The target is a TerB family tellurite resistance protein from Spirochaetales, and the binder is a 66-residue minibinder.

Target sequence: MFETDDKKQLFANWLWNVANADNNIAQEEIQIINNIGLALGLKEVKYKEIKQVVIDDVEKAFLLRELFRLAISDKDFADAEKNIIAKFIKEFEIDKEIVTATEKWANSYLENEKQYYNVINNLLVS

Starting binder, the first baseline: MSIEELYEEFRKLAREIIREARRRVTKIREKTGGKSKEFVKALMALFHLEAFLDRGLIGLRRLIQQ

In silico complex, binder last:
Amino acid sequence: MFETDDKKQLFANWLWNVANADNNIAQEEIQIINNIGLALGLKEVKYKEIKQVVIDDVEKAFLLRELFRLAISDKDFADAEKNIIAKFIKEFEIDKEIVTATEKWANSYLENEKQYYNVINNLLVS
Amino acid sequence: MSIEELYEEFRKLAREIIREARRRVTKIREKTGGKSKEFVKALMALFHLEAFLDRGLIGLRRLIQQ
Repeated sequence: MFETDDKKQLFANWLWNVANADNNIAQEEIQIINNIGLALGLKEVKYKEIKQVVIDDVEKAFLLRELFRLAISDKDFADAEKNIIAKFIKEFEIDKEIVTATEKWANSYLENEKQYYNVINNLLVS
Repeated sequence: MSIEELYEEFRKLAREIIREARRRVTKIREKTGGKSKEFVKALMALFHLEAFLDRGLIGLRRLIQQ
């Protein structure tokens, strides 16, 4: 999944689009994008013009998941970020049921992650 | 084997498990056409598996740092 450099660059470009939706990218968002790019095996994570890249439905859902996670983690899931994600959904023709399920998952994941880290930090570190 | 070595072996296994699970969800998509409730359920199961393994790795890393 996302095995080619073109697919990885597509992934990074859409993360950049969301993070820079209002033409102001925070340093925290740059670090998140860089960490994701390194996990994908990209040597350098920056926006690059690329040719049209085809991805499958599992890859579409995974990227959509990460776009929601980035946008929701910003506290202000702003209209600009919503518009960028809507453009992604339209461009890749992502099924409505997948969109709904993925957004619900991303919200639940982030809430559960906060609770998990609170427990771990309070119980395991003295 | 040290706890650090066990952590790295678990991390490698977790990545292999996730890679195989992703392949199986892709086959479900191919079988059902990508818009089926079966595919959506498989996708959400995959997301839960990925989250479970990631949280396990984070918890272990923090224990090692004590």

The structures and binding effects described here are all computed, not measured, and would need experiments to confirm them.

Swapped into the baseline, the p.Leu43Met/p.Phe47Leu/p.Arg55Leu changes are predicted to impair binding to the target severely. All three sit on the binder's second helix. Leu43 packs on the target's Ala61 and Ile98; Phe47 fills a pocket formed by Ala61, Phe62, Arg65 and Trp105; Arg55 lies along Tyr109, Asn112 and Tyr116. With the swaps in, the model no longer settles on a binding mode, so there are no new contacts to read. A likely factor is the loss of aromatic bulk at 47, though the three swaps are not separated. The baseline stays.

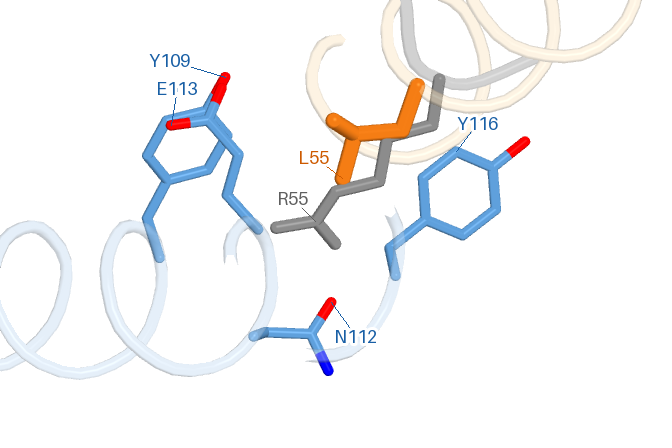
p.Arg55Leu laid onto the earlier design's pose, with the old side chain in gray, the new one in orange and target residues Tyr109, Asn112, Glu113 and Tyr116 in blue. Throughout, dashed lines are the polar contacts of just the one model drawn; the description keeps to bonds found in a majority of the models.

The p.Phe39Arg/p.Phe47Ile variant is predicted to bind the target far worse. In the baseline, Phe39 opens the second helix against the target's Asp57, Val58 and Ile98, while Phe47 sits among Ala61, Phe62, Arg65 and Trp105. The model again fails to place the binder reliably. Arginine puts a charge where Phe39 met Val58 and Ile98, and isoleucine is smaller than phenylalanine and not aromatic; either could plausibly cost binding. The baseline is unchanged.

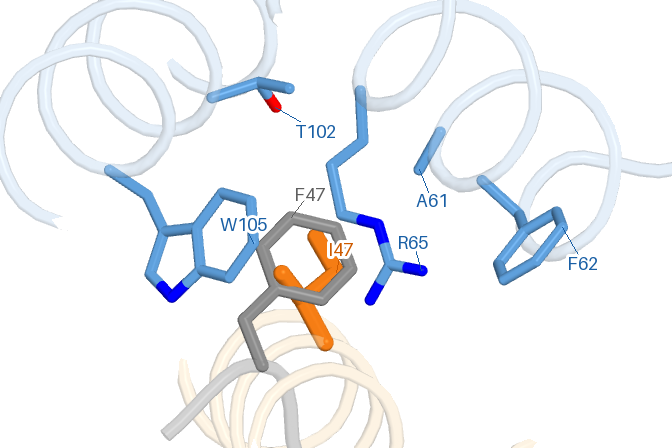
p.Phe47Ile beside target residues Ala61, Phe62, Arg65, Thr102 and Trp105.

After p.Gly34Arg/p.Gly59Leu, the binder is predicted to show a large gain in affinity over the baseline. Gly34, in the loop between the helices, has only slight contact with the target's Asp57 and Ile98; Arg34 packs on Asp57 and forms a salt bridge with Asp95, despite having Lys60 nearby. On the second helix, Gly59 grazes Tyr116, whereas Leu59 packs on Ile120. The binder's Arg22 also picks up a salt bridge with Asp56. The probable reason is that two positions without side chains now offer a positive charge to acids and a greasy surface to an isoleucine, but their shares can't be divided. Both swaps carry forward into the new baseline.

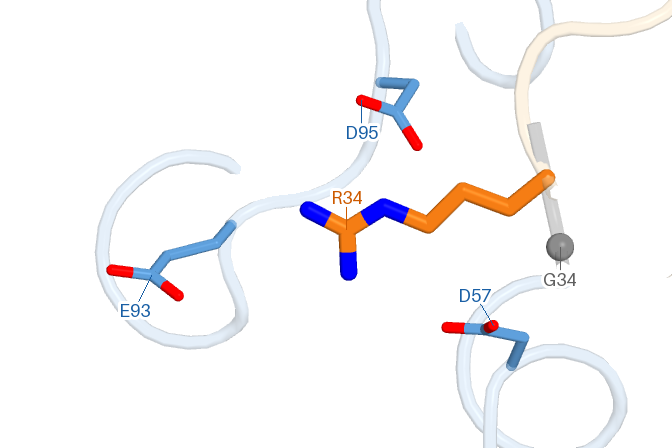
p.Gly34Arg beside target residues Asp57, Glu93 and Asp95.

Introduce p.Arg15Gln/p.Asp54Thr/p.Arg61His and what you get is, by prediction, no real shift in binding. None of the three original residues holds a steady contact with the target. Gln15, on the first helix, still has none; Thr54 just grazes Ala39, and His61 packs on Leu38, both on the second helix. Elsewhere, the binder's Phe39 loses its packing on Asp57. The new contacts lie at the margin, which may be why they add so little. None of these swaps is kept.

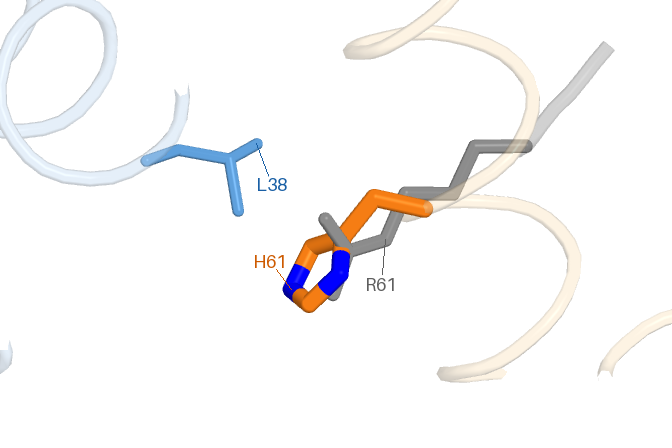
p.Arg61His beside target residue Leu38.

Swapped into the baseline, the p.Arg22Glu/p.Lys31Glu/p.Leu59Gly changes are predicted to impair binding to the target severely. On the first helix, Arg22 makes salt bridges with the target's Asp56 and Glu59 and packs on Met1 and Val58; Glu22 keeps only Met1. Residue 31 has no steady contact either way. Gly59 gives up the packing on Ile120. A negative charge facing two acids is a likely cause, with the lost leucine possibly adding to it. The baseline holds.

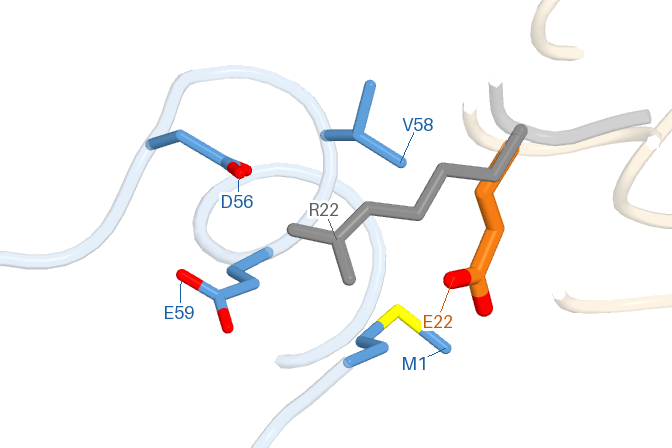
p.Arg22Glu beside target residues Met1, Asp56, Val58 and Glu59.

The p.Glu30Asp/p.His48Asp/p.Arg61His variant is predicted to bind the target better. On the second helix, His48 both hydrogen-bonds to and packs on the target's Trp105; Asp48 keeps the hydrogen bond and drops the packing. Residues 30 and 61 make no steady contact before or after. Elsewhere, the Arg34 side chain gains a hydrogen bond to the backbone of Glu93, and Met44 now packs on Thr102. These contacts don't fully explain the gain, and no single swap can claim it. All three join the baseline.

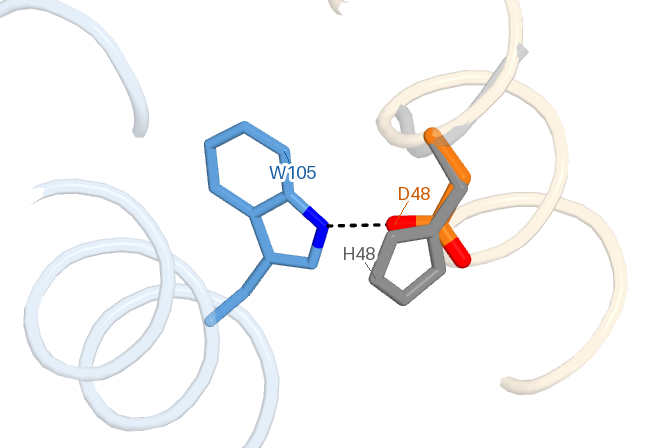
p.His48Asp beside target residue Trp105.

After p.Arg15Gln/p.Ile18Val/p.Leu57Phe, the binder is predicted to show a loss in affinity relative to the baseline. Residues 15 and 57 touch nothing steadily in either form. Ile18, on the first helix, brushes the target's Met1, and the shorter Val18 doesn't reach it. The larger change is nearby: Arg19 loses its salt bridge with Glu3, and Arg22 loses those with Asp56 and Glu59. Those missing charge pairs probably account for the drop, but which swap disturbs them is unclear. The baseline stays as it was.

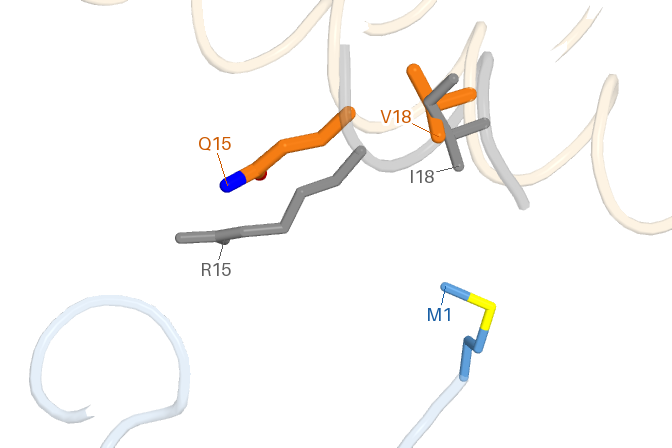
p.Arg15Gln and p.Ile18Val beside target residue Met1.

Introduce p.Lys35Arg/p.Arg62Ile and the prediction is essentially no shift in binding. In the loop, Lys35 packs on the target's Asp95 and Glu97; Arg35 does the same and adds a salt bridge with Asp95. Near the end of the second helix, Arg62 hydrogen-bonds to Asn121 and packs on Leu124, while Ile62 only grazes Leu124. The gain at one end may offset the loss at the other, or neither may matter much. The swaps are not carried forward.

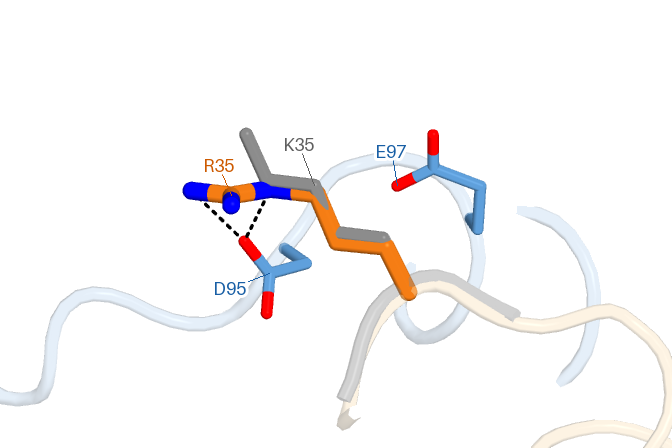
p.Lys35Arg beside target residues Asp95 and Glu97.

Swapped into the baseline, the p.Arg19Asn/p.Glu50Trp changes are predicted to leave binding to the target about where it was. On the first helix, Arg19 trades its salt bridge with the target's Glu3 for a hydrogen bond from Asn19 to the backbone of Met1, while Arg22 picks up Glu3. On the second, Glu50 packs on Phe62 and pairs with Arg65; Trp50 gives up the charge pair and packs on Met1 and Phe62. Contacts are exchanged more than lost, which fits the flat result. The baseline remains.

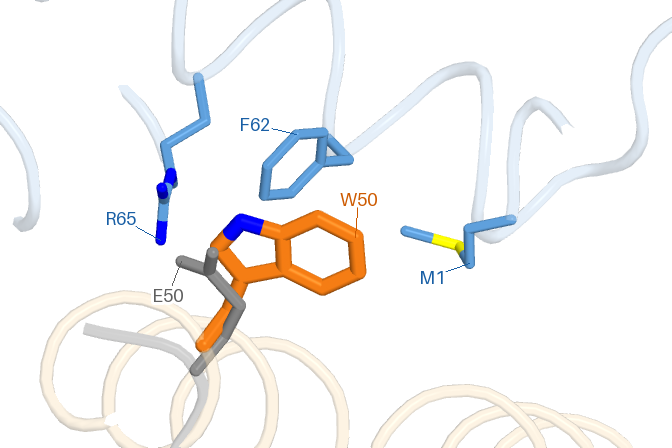
p.Glu50Trp beside target residues Met1, Phe62 and Arg65.

The p.Phe39Tyr/p.Leu57Phe/p.Ile58Leu variant is predicted to bind the target about as well. Tyr39 still packs on the target's Ile98 but not on Asp57. Residue 57 has no steady contact in either form, and Leu58 touches Tyr117 more lightly than Ile58 does. Tyrosine keeps the aromatic ring at 39, which may be why the swap is tolerated. The baseline does not change.

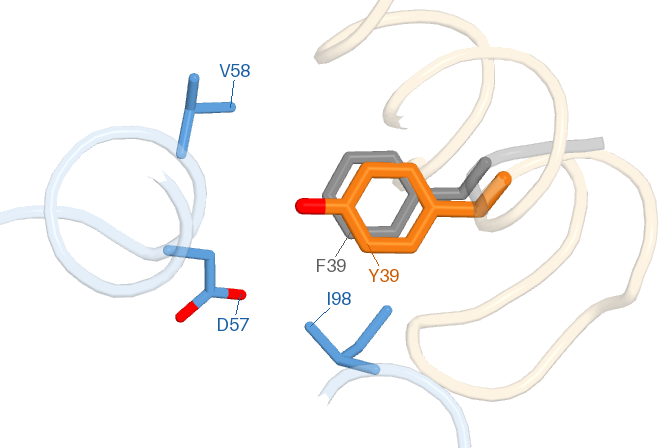
p.Phe39Tyr beside target residues Asp57, Val58 and Ile98.

After p.Arg22Glu/p.Arg55Glu, the binder is predicted to show a loss in affinity relative to the baseline. Glu22 again keeps Met1 but gives up Val58 and the salt bridges with Asp56 and Glu59. Arg55 hydrogen-bonds to the target's Asn112 and packs on Tyr116; Glu55 turns to Tyr109, with Glu113 close by. Both swaps set a negative charge near target acids, a plausible cause that can't be pinned on either one. The baseline stands.

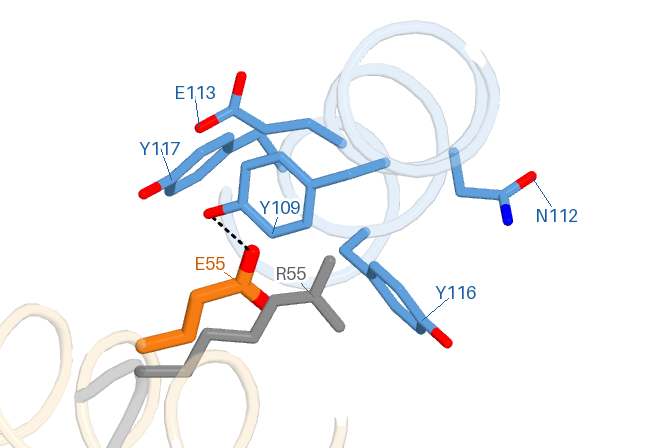
p.Arg55Glu beside target residues Tyr109, Asn112, Glu113, Tyr116 and Tyr117.

Introduce p.Leu43Phe/p.Ala51Leu/p.Ile58Val and what you get is a large predicted decline in binding. All three line the second helix: Leu43 packs on the target's Val58, Ala61 and Ile98, Ala51 on Trp105 and Tyr109, and Ile58 on Tyr117. The model finds no dependable placement for the variant. Two of the swaps add bulk where the baseline already packs against the target, so crowding is a reasonable suspect. The baseline is kept.

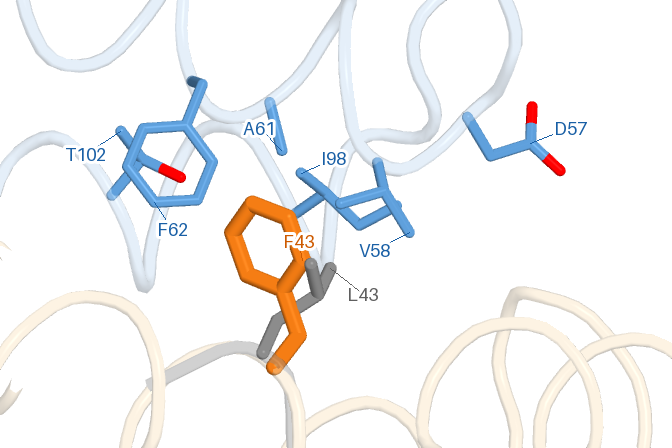
p.Leu43Phe laid onto the earlier design's pose, beside target residues Asp57, Val58, Ala61, Phe62, Ile98 and Thr102.

Swapped into the baseline, the p.Arg22Glu/p.Arg34Gly/p.Leu63Phe changes are predicted to impair binding to the target. Glu22 loses the salt bridges with Asp56 and Glu59, and Gly34 loses those with Asp57 and Asp95 along with the hydrogen bond to Glu93's backbone. Phe63, late in the second helix, packs on Leu124 just as Leu63 does. The likeliest reason is that two positive charges facing target acids are gone. The baseline is unchanged.

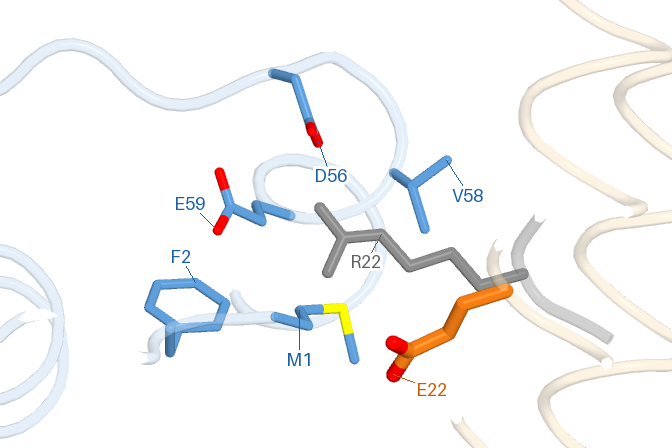
p.Arg22Glu beside target residues Met1, Phe2, Asp56, Val58 and Glu59.

The p.Phe47Gln/p.Leu59Met variant is predicted to bind the target far worse. Phe47 now packs on Ala61, Phe62, Arg65, Thr102 and Trp105, and Leu59 on Ile120. With both replaced, the model can't position the binder with any certainty. A polar glutamine is a poor match for a largely greasy pocket, which probably matters here, though methionine's part is untested. The baseline stays.

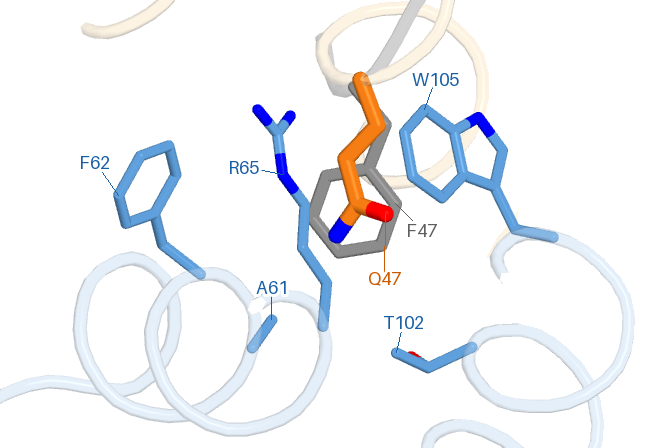
p.Phe47Gln beside target residues Ala61, Phe62, Arg65, Thr102 and Trp105.

After p.Arg22Glu/p.Ala51Pro, the binder is predicted to show a large loss in affinity relative to the baseline. Glu22 gives up its acidic partners once more. Pro51 still packs on Trp105 and Tyr109, but other contacts go: Val40 with Glu97, Met44 with Thr102, and Arg34 with Glu93's backbone. Proline fits poorly inside a helix, so a disturbed second helix may add to the charge problem at 22. Neither swap is kept.

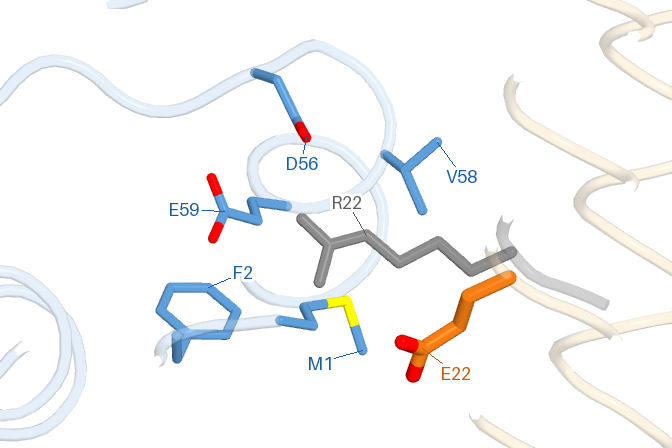
p.Arg22Glu, from the variant that also carries p.Ala51Pro, beside target residues Met1, Phe2, Asp56, Val58 and Glu59.

Introduce p.Val40His/p.Asp48Val and what you get is a large predicted decline in binding. Val40 packs on the target's Glu97, and Asp48 hydrogen-bonds to Trp105. The variant has no trustworthy modelled placement. Valine's side chain cannot form that hydrogen bond, a probable part of the loss; the effect of histidine at 40 can't be told apart from it. The baseline holds.

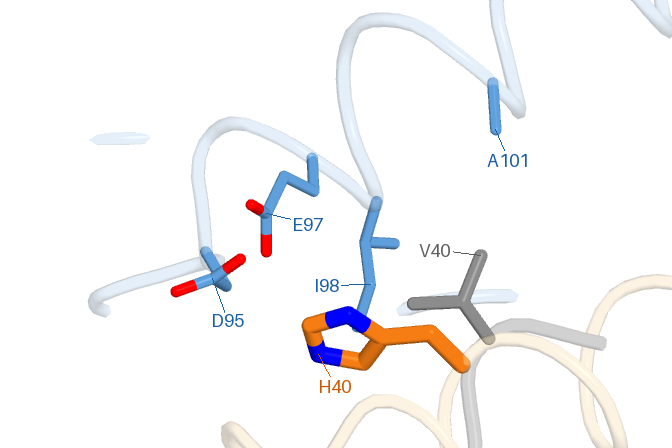
p.Val40His beside target residues Asp95, Glu97, Ile98 and Ala101.

Swapped into the baseline, the p.Arg22Gln/p.Asp48Asn changes are predicted not to alter binding to the target appreciably. Gln22 loses both salt bridges but hydrogen-bonds to Asp56 and to the backbone of Met1, and still packs on Met1 and Val58. Asn48 keeps the hydrogen bond to Trp105. Neutral polar side chains seem able to stand in at both positions. The swaps are not adopted.

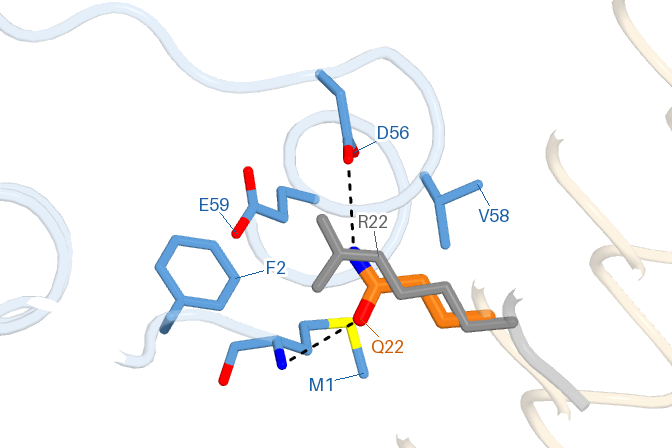
p.Arg22Gln beside target residues Met1, Phe2, Asp56, Val58 and Glu59.

The best design is therefore the baseline set by p.Glu30Asp/p.His48Asp/p.Arg61His on top of p.Gly34Arg/p.Gly59Leu, and it is predicted to bind far better than the starting binder.

Final binder: MSIEELYEEFRKLAREIIREARRRVTKIRDKTGRKSKEFVKALMALFDLEAFLDRGLILLHRLIQQ

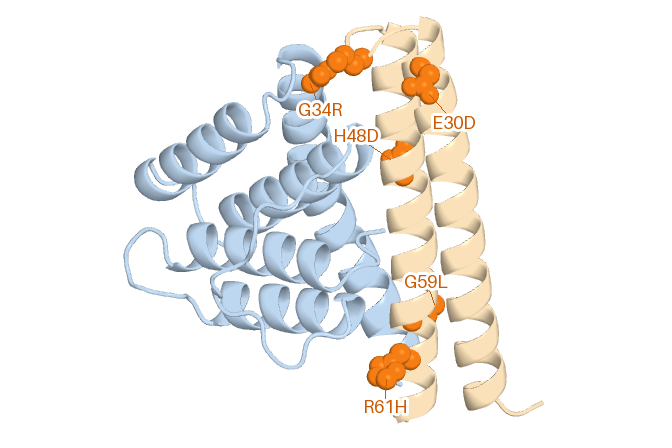
The whole final complex, with the target in pale blue, the binder in pale orange and the side chains that differ from the start as orange spheres.

What this target wants, as far as the predictions go, is a greasy second helix flanked by positive charge. Position 47 favors phenylalanine: leucine, isoleucine and glutamine all come with large losses, though always alongside other swaps. Leucine suits 43 and alanine suits 51, where every replacement tried sits in a heavily losing combination. Position 39 appears to accept either phenylalanine or tyrosine, and leucine at 59 is favored for reaching Ile120.

Facing the target's Asp56, Asp57, Glu59 and Asp95, the predictions favor arginine at 22 and 34. Glutamine at 22 looks tolerable; glutamate there appears in four losing combinations, never alone. At 48, a side chain that can hydrogen-bond to Trp105 is the safer choice, with aspartate or asparagine both workable. Positions 19, 35, 50 and 62 look more forgiving, judging by one paired trial each.

The things to avoid are negative charge near the target's acids, polar or undersized replacements at 47, extra bulk at 43 or 51, and proline within the second helix. Since most swaps were tried in company, testing them singly would show which of these preferences stand on their own.